Side-chain substitutions in a nanobody against an Actinomycetes cyclase

The starting design was a 125-residue nanobody (VHH), modelled with all three of its CDR loops against a cyclase from an Actinomycetes bacterium. The target sequence may represent one domain of that protein. All structures and binding outcomes here were estimated by computation, and none was measured.

Target: MITLFIRHGVNDFDSFKKGYDDLKPIRDKLGVLKDAMYTEVGNENNITVTHTFATQELVDNFLTSSELQAAVNDLGVIADSFTAVITEQV

Starting nanobody: EVQLLESGGGLVQPGGSLRLSCAASGRTLGVFYMGWFRQAPGKGREFVATILLFLGSTYYGDSVKGRFTISRDNSKNTAYLQMNSLRAEDTAVYYCAALRQASRDRYEPSSYDYWGQGTQVTVSS

Predicted starting complex, target first:
Amino acid sequence: MITLFIRHGVNDFDSFKKGYDDLKPIRDKLGVLKDAMYTEVGNENNITVTHTFATQELVDNFLTSSELQAAVNDLGVIADSFTAVITEQV
Amino acid sequence: EVQLLESGGGLVQPGGSLRLSCAASGRTLGVFYMGWFRQAPGKGREFVATILLFLGSTYYGDSVKGRFTISRDNSKNTAYLQMNSLRAEDTAVYYCAALRQASRDRYEPSSYDYWGQGTQVTVSS
């Protein structure tokens, strides 16, 4: 099991949350088995999301999907703040 | 391990254009940035451009803004640097670099994990 951790700022939490939730069919198609969203305590515009995948290949497909990339560009992500790490549970 | 294969360098007149390519192979999972640094004789490596592969966001050094454009084709694990309006000061060895696991210090050479062998760009009349 592979978990992708993504952290970034957003311009507006409510808009981001709605758009993110609307993209669930795309995440499901790309093999996301579990997802969760967190905000920084005291700063709802600092988002952490987790996406769990069965394989590293599925993570690569997710990160390189042009359909997903186009959709995410409309979510108000502050790209300068973006970080991500690909992990396995120990 | 990631291998970076650079191409596209050469000799060009001032005002001319070149396009650099950098193809990544091997264990490319977790590469979030691909970009270029350049090194003129007797100088350190200068940041030129980098692209966040997932979002497509681009970042440029002050000396190249408006003249250079970085892009990528994720299906080919390849980044491209279009260099227009070239000047003598752009003469350098250009190194492709890749940064694993996203990092905030996308501008620092010491942050990048993998490097190409370099391609010479010479701008001379």
């Amino acid at each position: 099991m592979i978990t992708l951790f993504i952290r970034h700022g957003v311009n507006d939490f409510d808009s981001f949350k709605k758009g993110y939730d609307d993209l669930k069919p795309i995440r499901d198609k790309l093999g996301v088995l579990k997802d969760a969203m967190y905000t920084e305590v005291g700063n709802e515009n600092n988002i952490t999301v987790t996406h769990t995948f069965a394989t590293q290949e599925l993570v690569d497909n997710f990160l390189t999907s042009s359909e997903l990339q186009a959709a995410v560009n409309d979510l108000g992500v502050i790209a300068d703040s973006f970080t991500a790490v690909i992990t396995e549970q120990v | 391990e990631v291998q970076l294969l650079e191409s596209g360098g050469g000799l060009v007149q001032p005002g001319g254009s070149l396009r650099l390519s950098c193809a990544a192979s091997g264990r490319t999972l977790g590469v979030f940035y691909m970009g270029w640094f350049r090194q003129a004789p007797g100088k350190g490596r200068e940041f030129v451009a980098t692209i966040l592969l997932f979002l497509g966001s681009t970042y440029y050094g002050d000396s190249v803004k408006g003249r250079f454009t970085i892009s990528r084709d994720n299906s080919k694990n390849t980044a491209y640097l279009q260099m227009n309006s070239l000047r003598a000061e752009d003469t350098a060895v250009y190194y492709c670099a890749a940064l694993r696991q996203a990092s905030r210090d996308r501008y620092e050479p010491s942050s990048y994990d993998y490097w190409g062998q370099g391609t010479q760009v010479t701008v001379s009349s």

Numbering runs sequentially along each chain and follows no antibody scheme. The nanobody sat across a largely hydrophobic surface, with helical residues such as L63 and Q69 on one side and target F82 and the T83 to I86 strand on the other. In CDR1, L29 lay against target Q56, V59, D60 and I86, and F32 against L63, F82, A84 and I86. In CDR2, L52, F54 and L55 gathered around target F82, while Y59 hydrogen-bonded to target D80. In CDR3, Q101 and A102 ran along the strand. Every substitution below is in the nanobody.

The first design, F32Y/L53Y/A102H, was expected to be a much weaker binder than the start. Y32 held none of the hydrophobic contacts of F32, and H102 touched target V85 but lost alanine's backbone hydrogen bond to A84. Y53, like the leucine before it, only grazed the target. A hydroxyl in a greasy site and a ring beside the strand could each have been costly.

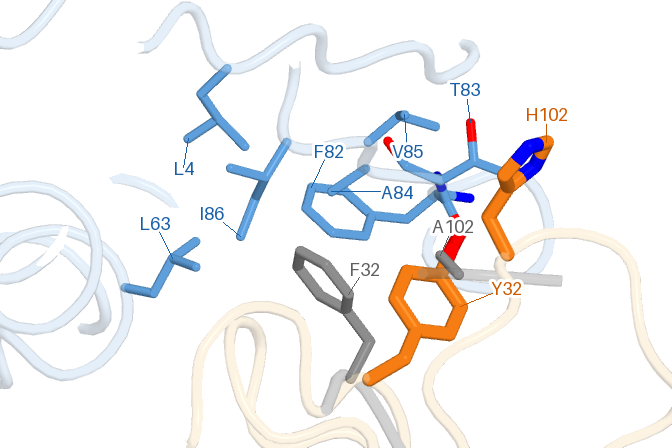
F32Y and A102H near target L63, F82, A84 and V85, with old side chains in gray, new ones in orange and target residues in blue. Only one of the repeated predictions is pictured each time, with dashes for its possible hydrogen bonds; the text goes by what most predictions agree on, which may be fewer bonds.

With L29Y/L55Q, predicted affinity fell sharply. The complex could not be modelled with confidence, so only the old contacts offered clues. L55 had covered target A79 and F82, a nonpolar patch that glutamine would probably suit poorly, and tyrosine may have been awkward where L29 had sat.

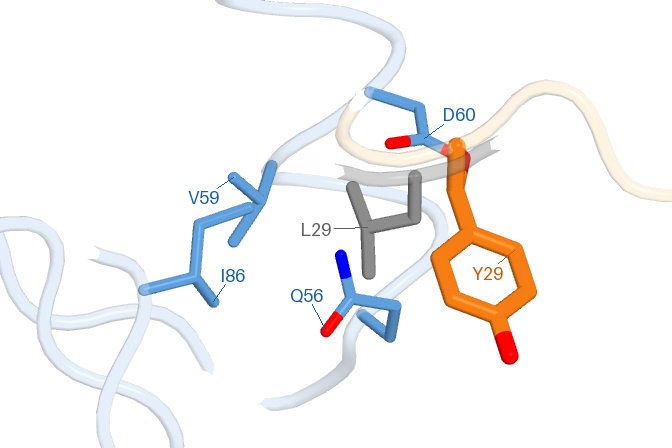
L29Y, with target Q56, V59, D60 and I86.

S57F/Q101Y/R106I reduced predicted binding. F57 gained packing against target V77 and A79, but Y101 gave up glutamine's contact with V85 and its hydrogen bond to the I86 backbone. I106 made no lasting contact, and nanobody Y59 switched its hydrogen bond from target D80 to the A79 backbone. The added hydrophobic contact apparently did not cover the losses.

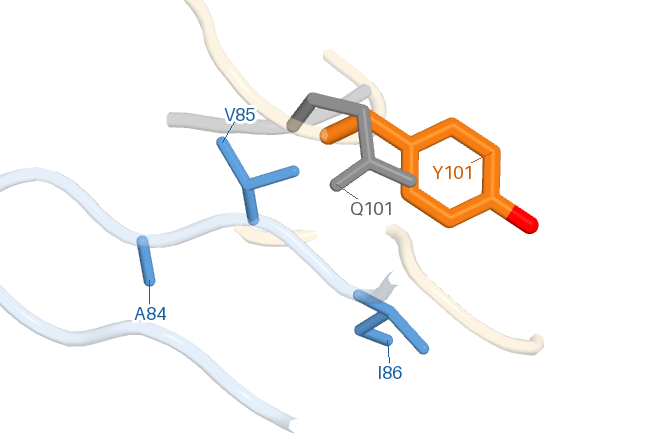
Q101Y beside target A84, V85 and I86.

L55H/Q101I/R106Y gave a large drop in predicted affinity. No reliable pose emerged. Histidine put a polar ring where leucine had met target F82, and isoleucine has no side-chain group to reach the I86 backbone as glutamine could, so either may have contributed.

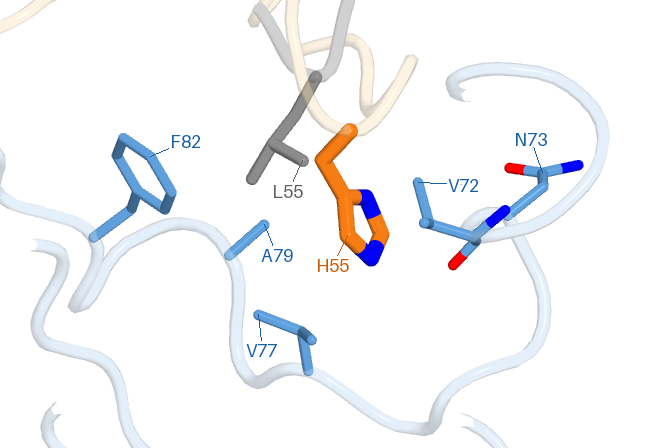
L55H, with target V72, A79 and F82 among its surroundings.

For G30L/F54G/S57G, predicted binding was greatly reduced. Its placement on the target was also uncertain. F54 had lain among target F62, L63, L68, Q69 and F82, so removing the ring probably emptied a hydrophobic site. Two new glycines may also have loosened CDR2.

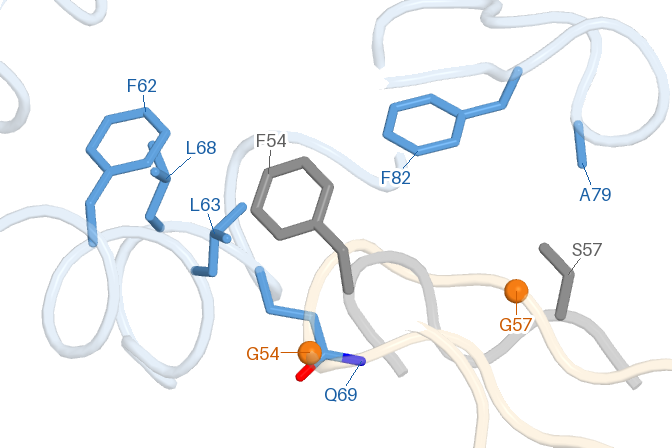
F54G and S57G, with target F62, L63, L68, Q69, A79 and F82.

L52Q/Y59D was expected to bind far more weakly than the start. Q52 only brushed target F82, which leucine had packed against, and D59 lost the hydrogen bond to target D80, whose like charge would tend to repel it. Nanobody Q101 also lost its hold on the strand.

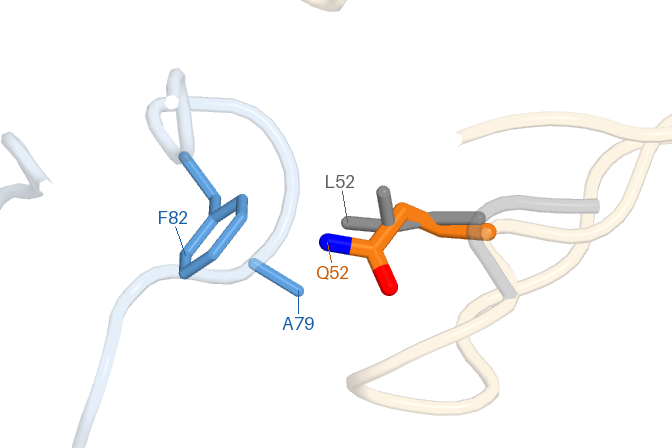
L52Q near target A79 and F82.

Predicted affinity rose with L29M/G30I/R104L, which became the best design so far. M29 dropped the contacts of L29, but I30 reached target L63, where glycine had offered no side chain. L104 settled against target S81 and T83, whereas arginine had made no consistent contact, and nanobody F54 picked up target V72. New packing at both ends of the site plausibly outweighed the loss, though no substitution was tested alone.

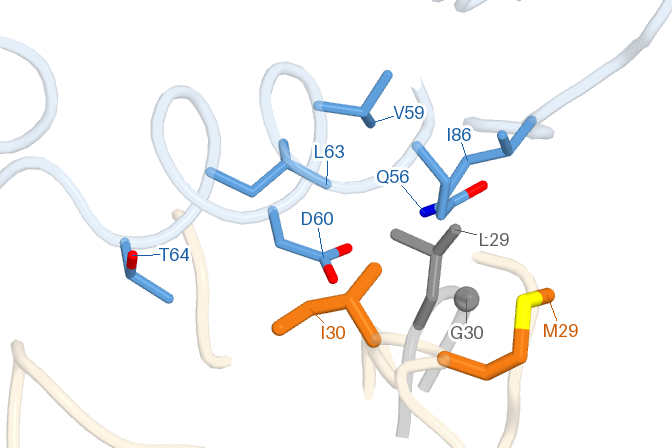
L29M and G30I, with target Q56, D60, L63 and I86.

Adding T28I/F32L to that design lowered predicted affinity steeply. I28 hardly reached target D60. L32 kept A84 but lost L63, F82 and I86, and nanobody A102 lost its backbone bond to the strand. Leucine is hydrophobic too, so the result suggested that the size and shape of the ring mattered.

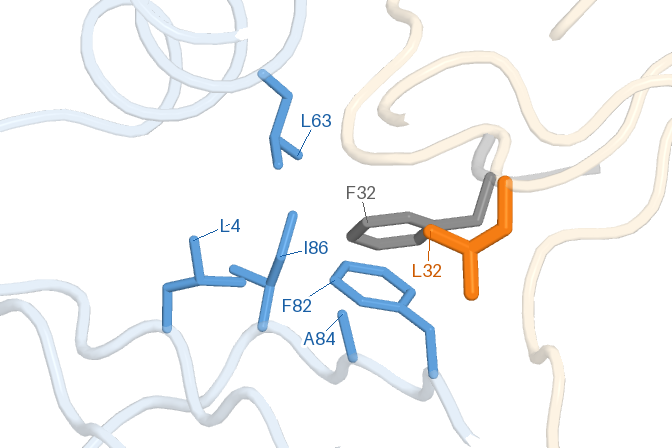
F32L, with target L63, F82, A84 and I86.

F54Y/Y59Q was expected to be a much weaker binder than the best design so far. Q59 preserved the hydrogen bond to target D80, while Y54 kept L63, Q69 and F82 but lost L68 and V72. The extra hydroxyl may have fitted badly among these nonpolar helix residues, although losing the ring at nanobody position 59 could also have counted.

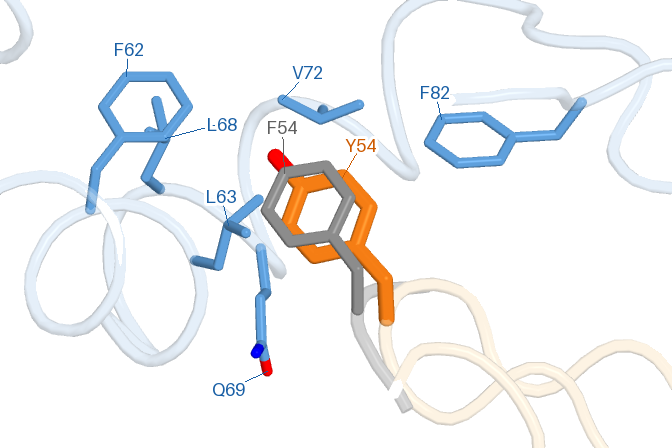
F54Y among target L63, L68, Q69, V72 and F82.

Predicted binding was heavily reduced by L55F/Y59Q/A102L. There was no trustworthy pose to inspect. Nanobody L55 and A102 had both sat against target F82, with the alanine's backbone bonded to A84, so enlarging them may have crowded the interface.

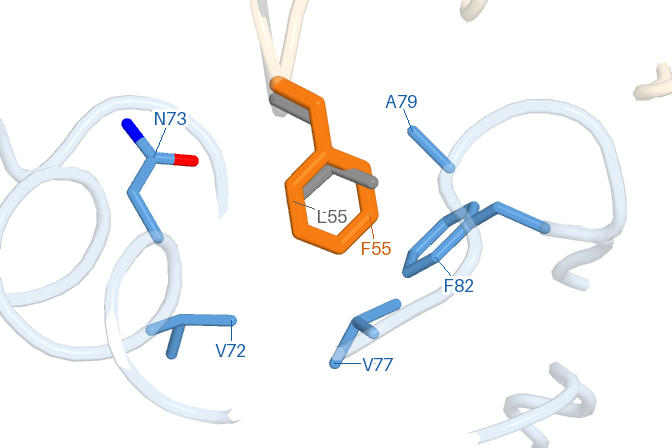
L55F, with target V72, N73, A79 and F82.

T28H/I30V improved predicted binding and was carried forward as the best design so far. H28 packed against target Q56, where threonine had made no stable contact. V30, although smaller than isoleucine, touched target D60 and T64 as well as L63. Together they seemed to seat CDR1 more fully along the helix.

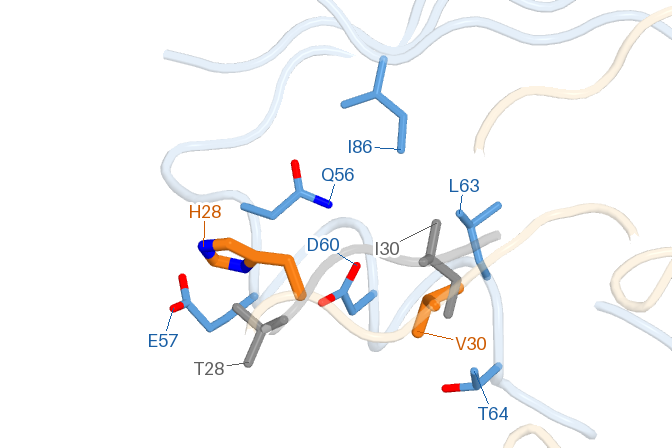
I30V and T28H, with target Q56, D60, L63 and T64.

Against this new baseline, predicted affinity fell a long way with L55Y/A102K. Y55 kept target A79 and F82 and added V72 and V77. However, K102 lost all of alanine's contacts, including the backbone bond, and nanobody F54 came off target F82. A long, charged side chain probably could not fit against the strand, though the tyrosine may also have displaced its neighbor.

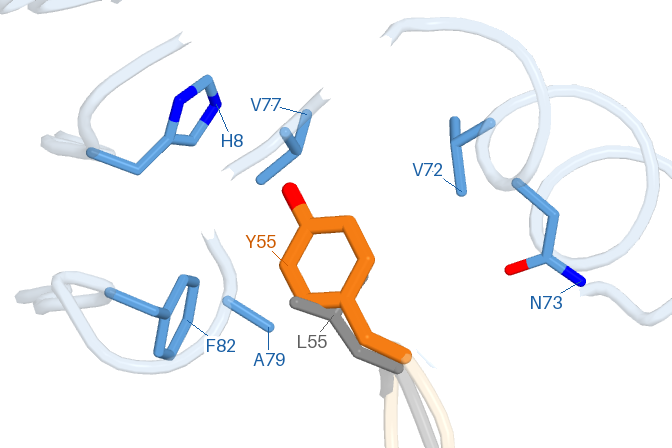
L55Y, with target V72, V77, A79 and F82.

H28I/V30G/Q101Y was expected to be a far weaker binder. I28 lost the contact with target Q56, and G30 traded valine's packing for a backbone hydrogen bond to D60. Y101 again failed to replace glutamine's contacts with V85 and I86. Nanobody F54 also slipped from target Q69 and V72, suggesting a wider shift.

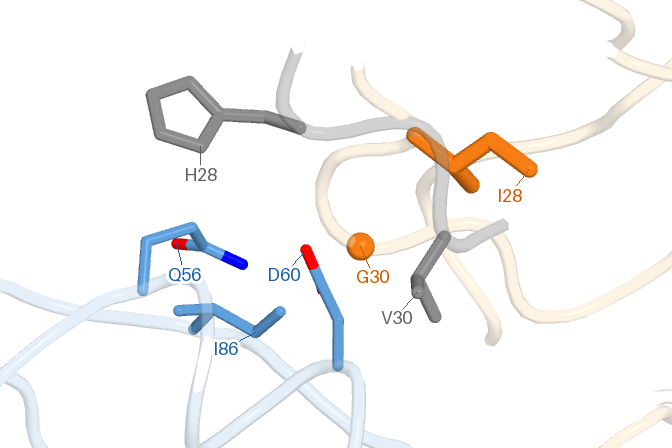
V30G and H28I near target Q56, D60 and I86, with the old binder laid onto the new pose.

With V30T/Y59F/Q101G, predicted binding was reduced. T30 hydrogen-bonded to target D60 and packed against L63 and I86, so it appeared to be accommodated. F59 still touched target D80 but had no hydroxyl to bond with it, and G101 lost the V85 contact and the bond to I86. Those losses seemed the likelier cause.

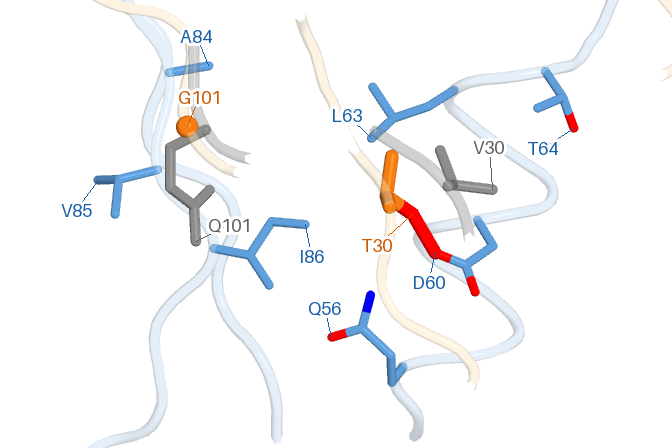
V30T and Q101G, with target D60, L63, V85 and I86.

V30Q/F32K sent predicted affinity sharply down. The model gave no dependable arrangement of the two proteins. Both original residues had packed on target L63, and a lysine replacing F32 would have brought a charge among F82, A84 and I86, with no obvious partner.

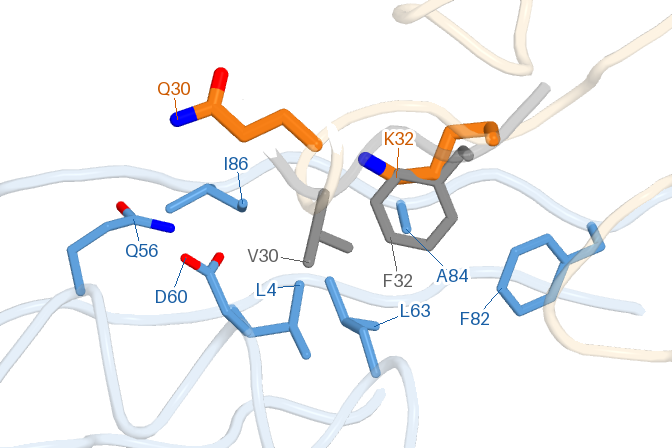
F32K and V30Q, with target D60, L63, F82, A84 and I86.

A much weaker binder was also expected from Y59W/A102M. W59 kept a hydrogen bond to target D80 and added packing on A79, and nanobody R106 formed a salt bridge with D80. M102 retained the backbone bond to A84 but packed only on T83, while nanobody L104 lost target S81. Looser packing along the strand may have mattered, but these contacts did not readily explain so large a fall.

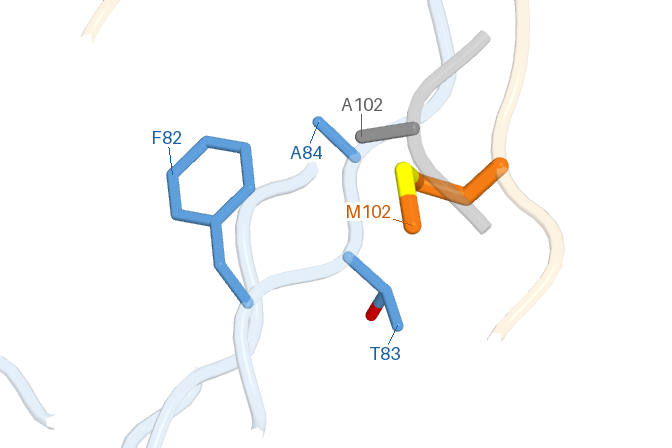
A102M beside target F82, T83 and A84.

V30I/F54Q greatly reduced predicted binding. I30 touched the same target residues as valine, whereas Q54 kept only L63 and lost L68, Q69, V72 and F82. Since isoleucine at position 30 had appeared in an earlier improved design, the loss of the aromatic ring was the more probable cause.

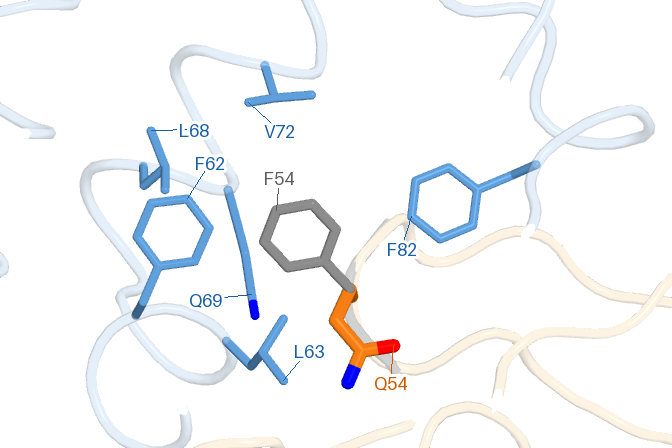
F54Q, with target L63, L68, Q69, V72 and F82.

The best design overall therefore carried T28H/L29M/G30V/R104L relative to the start. It was expected to be a much stronger binder than the starting nanobody, and its interface was modelled with confidence.

Final nanobody: EVQLLESGGGLVQPGGSLRLSCAASGRHMVVFYMGWFRQAPGKGREFVATILLFLGSTYYGDSVKGRFTISRDNSKNTAYLQMNSLRAEDTAVYYCAALRQASLDRYEPSSYDYWGQGTQVTVSS

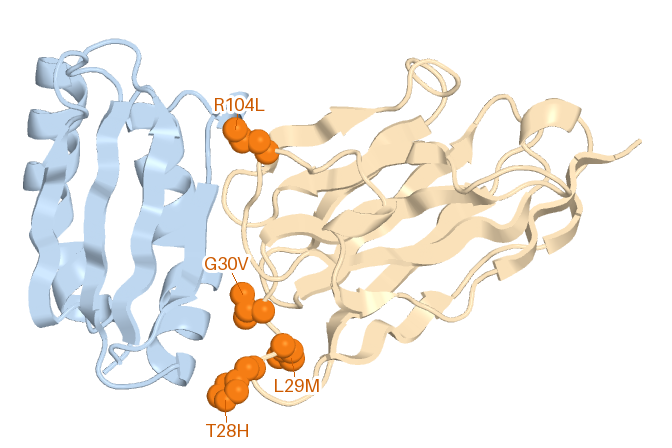
The whole final complex, with the target in pale blue, the nanobody in pale orange and the side chains that differ from the start as orange spheres.

For this target, the predictions favored a hydrophobic core over L63 and F82, made of phenylalanines at nanobody positions 32 and 54 and leucines at 52 and 55. Along the target strand, they favored a small residue at 102, where alanine allowed close packing and a backbone bond to A84, and glutamine at 101 to reach the I86 backbone. Tyrosine remained the choice at 59, opposite target D80, and other residues able to make that hydrogen bond did not rescue their designs.

The predicted gains came at the edges, with histidine at nanobody position 28 against target Q56, a compact branched hydrophobe at 30 against L63, and leucine at 104 against S81 and T83. Since substitutions always came in groups, these preferences are inferences. The predictions argued against polar, charged or smaller replacements in the core, even an added hydroxyl on either phenylalanine, and against bulk at 102 or an acid facing target D80.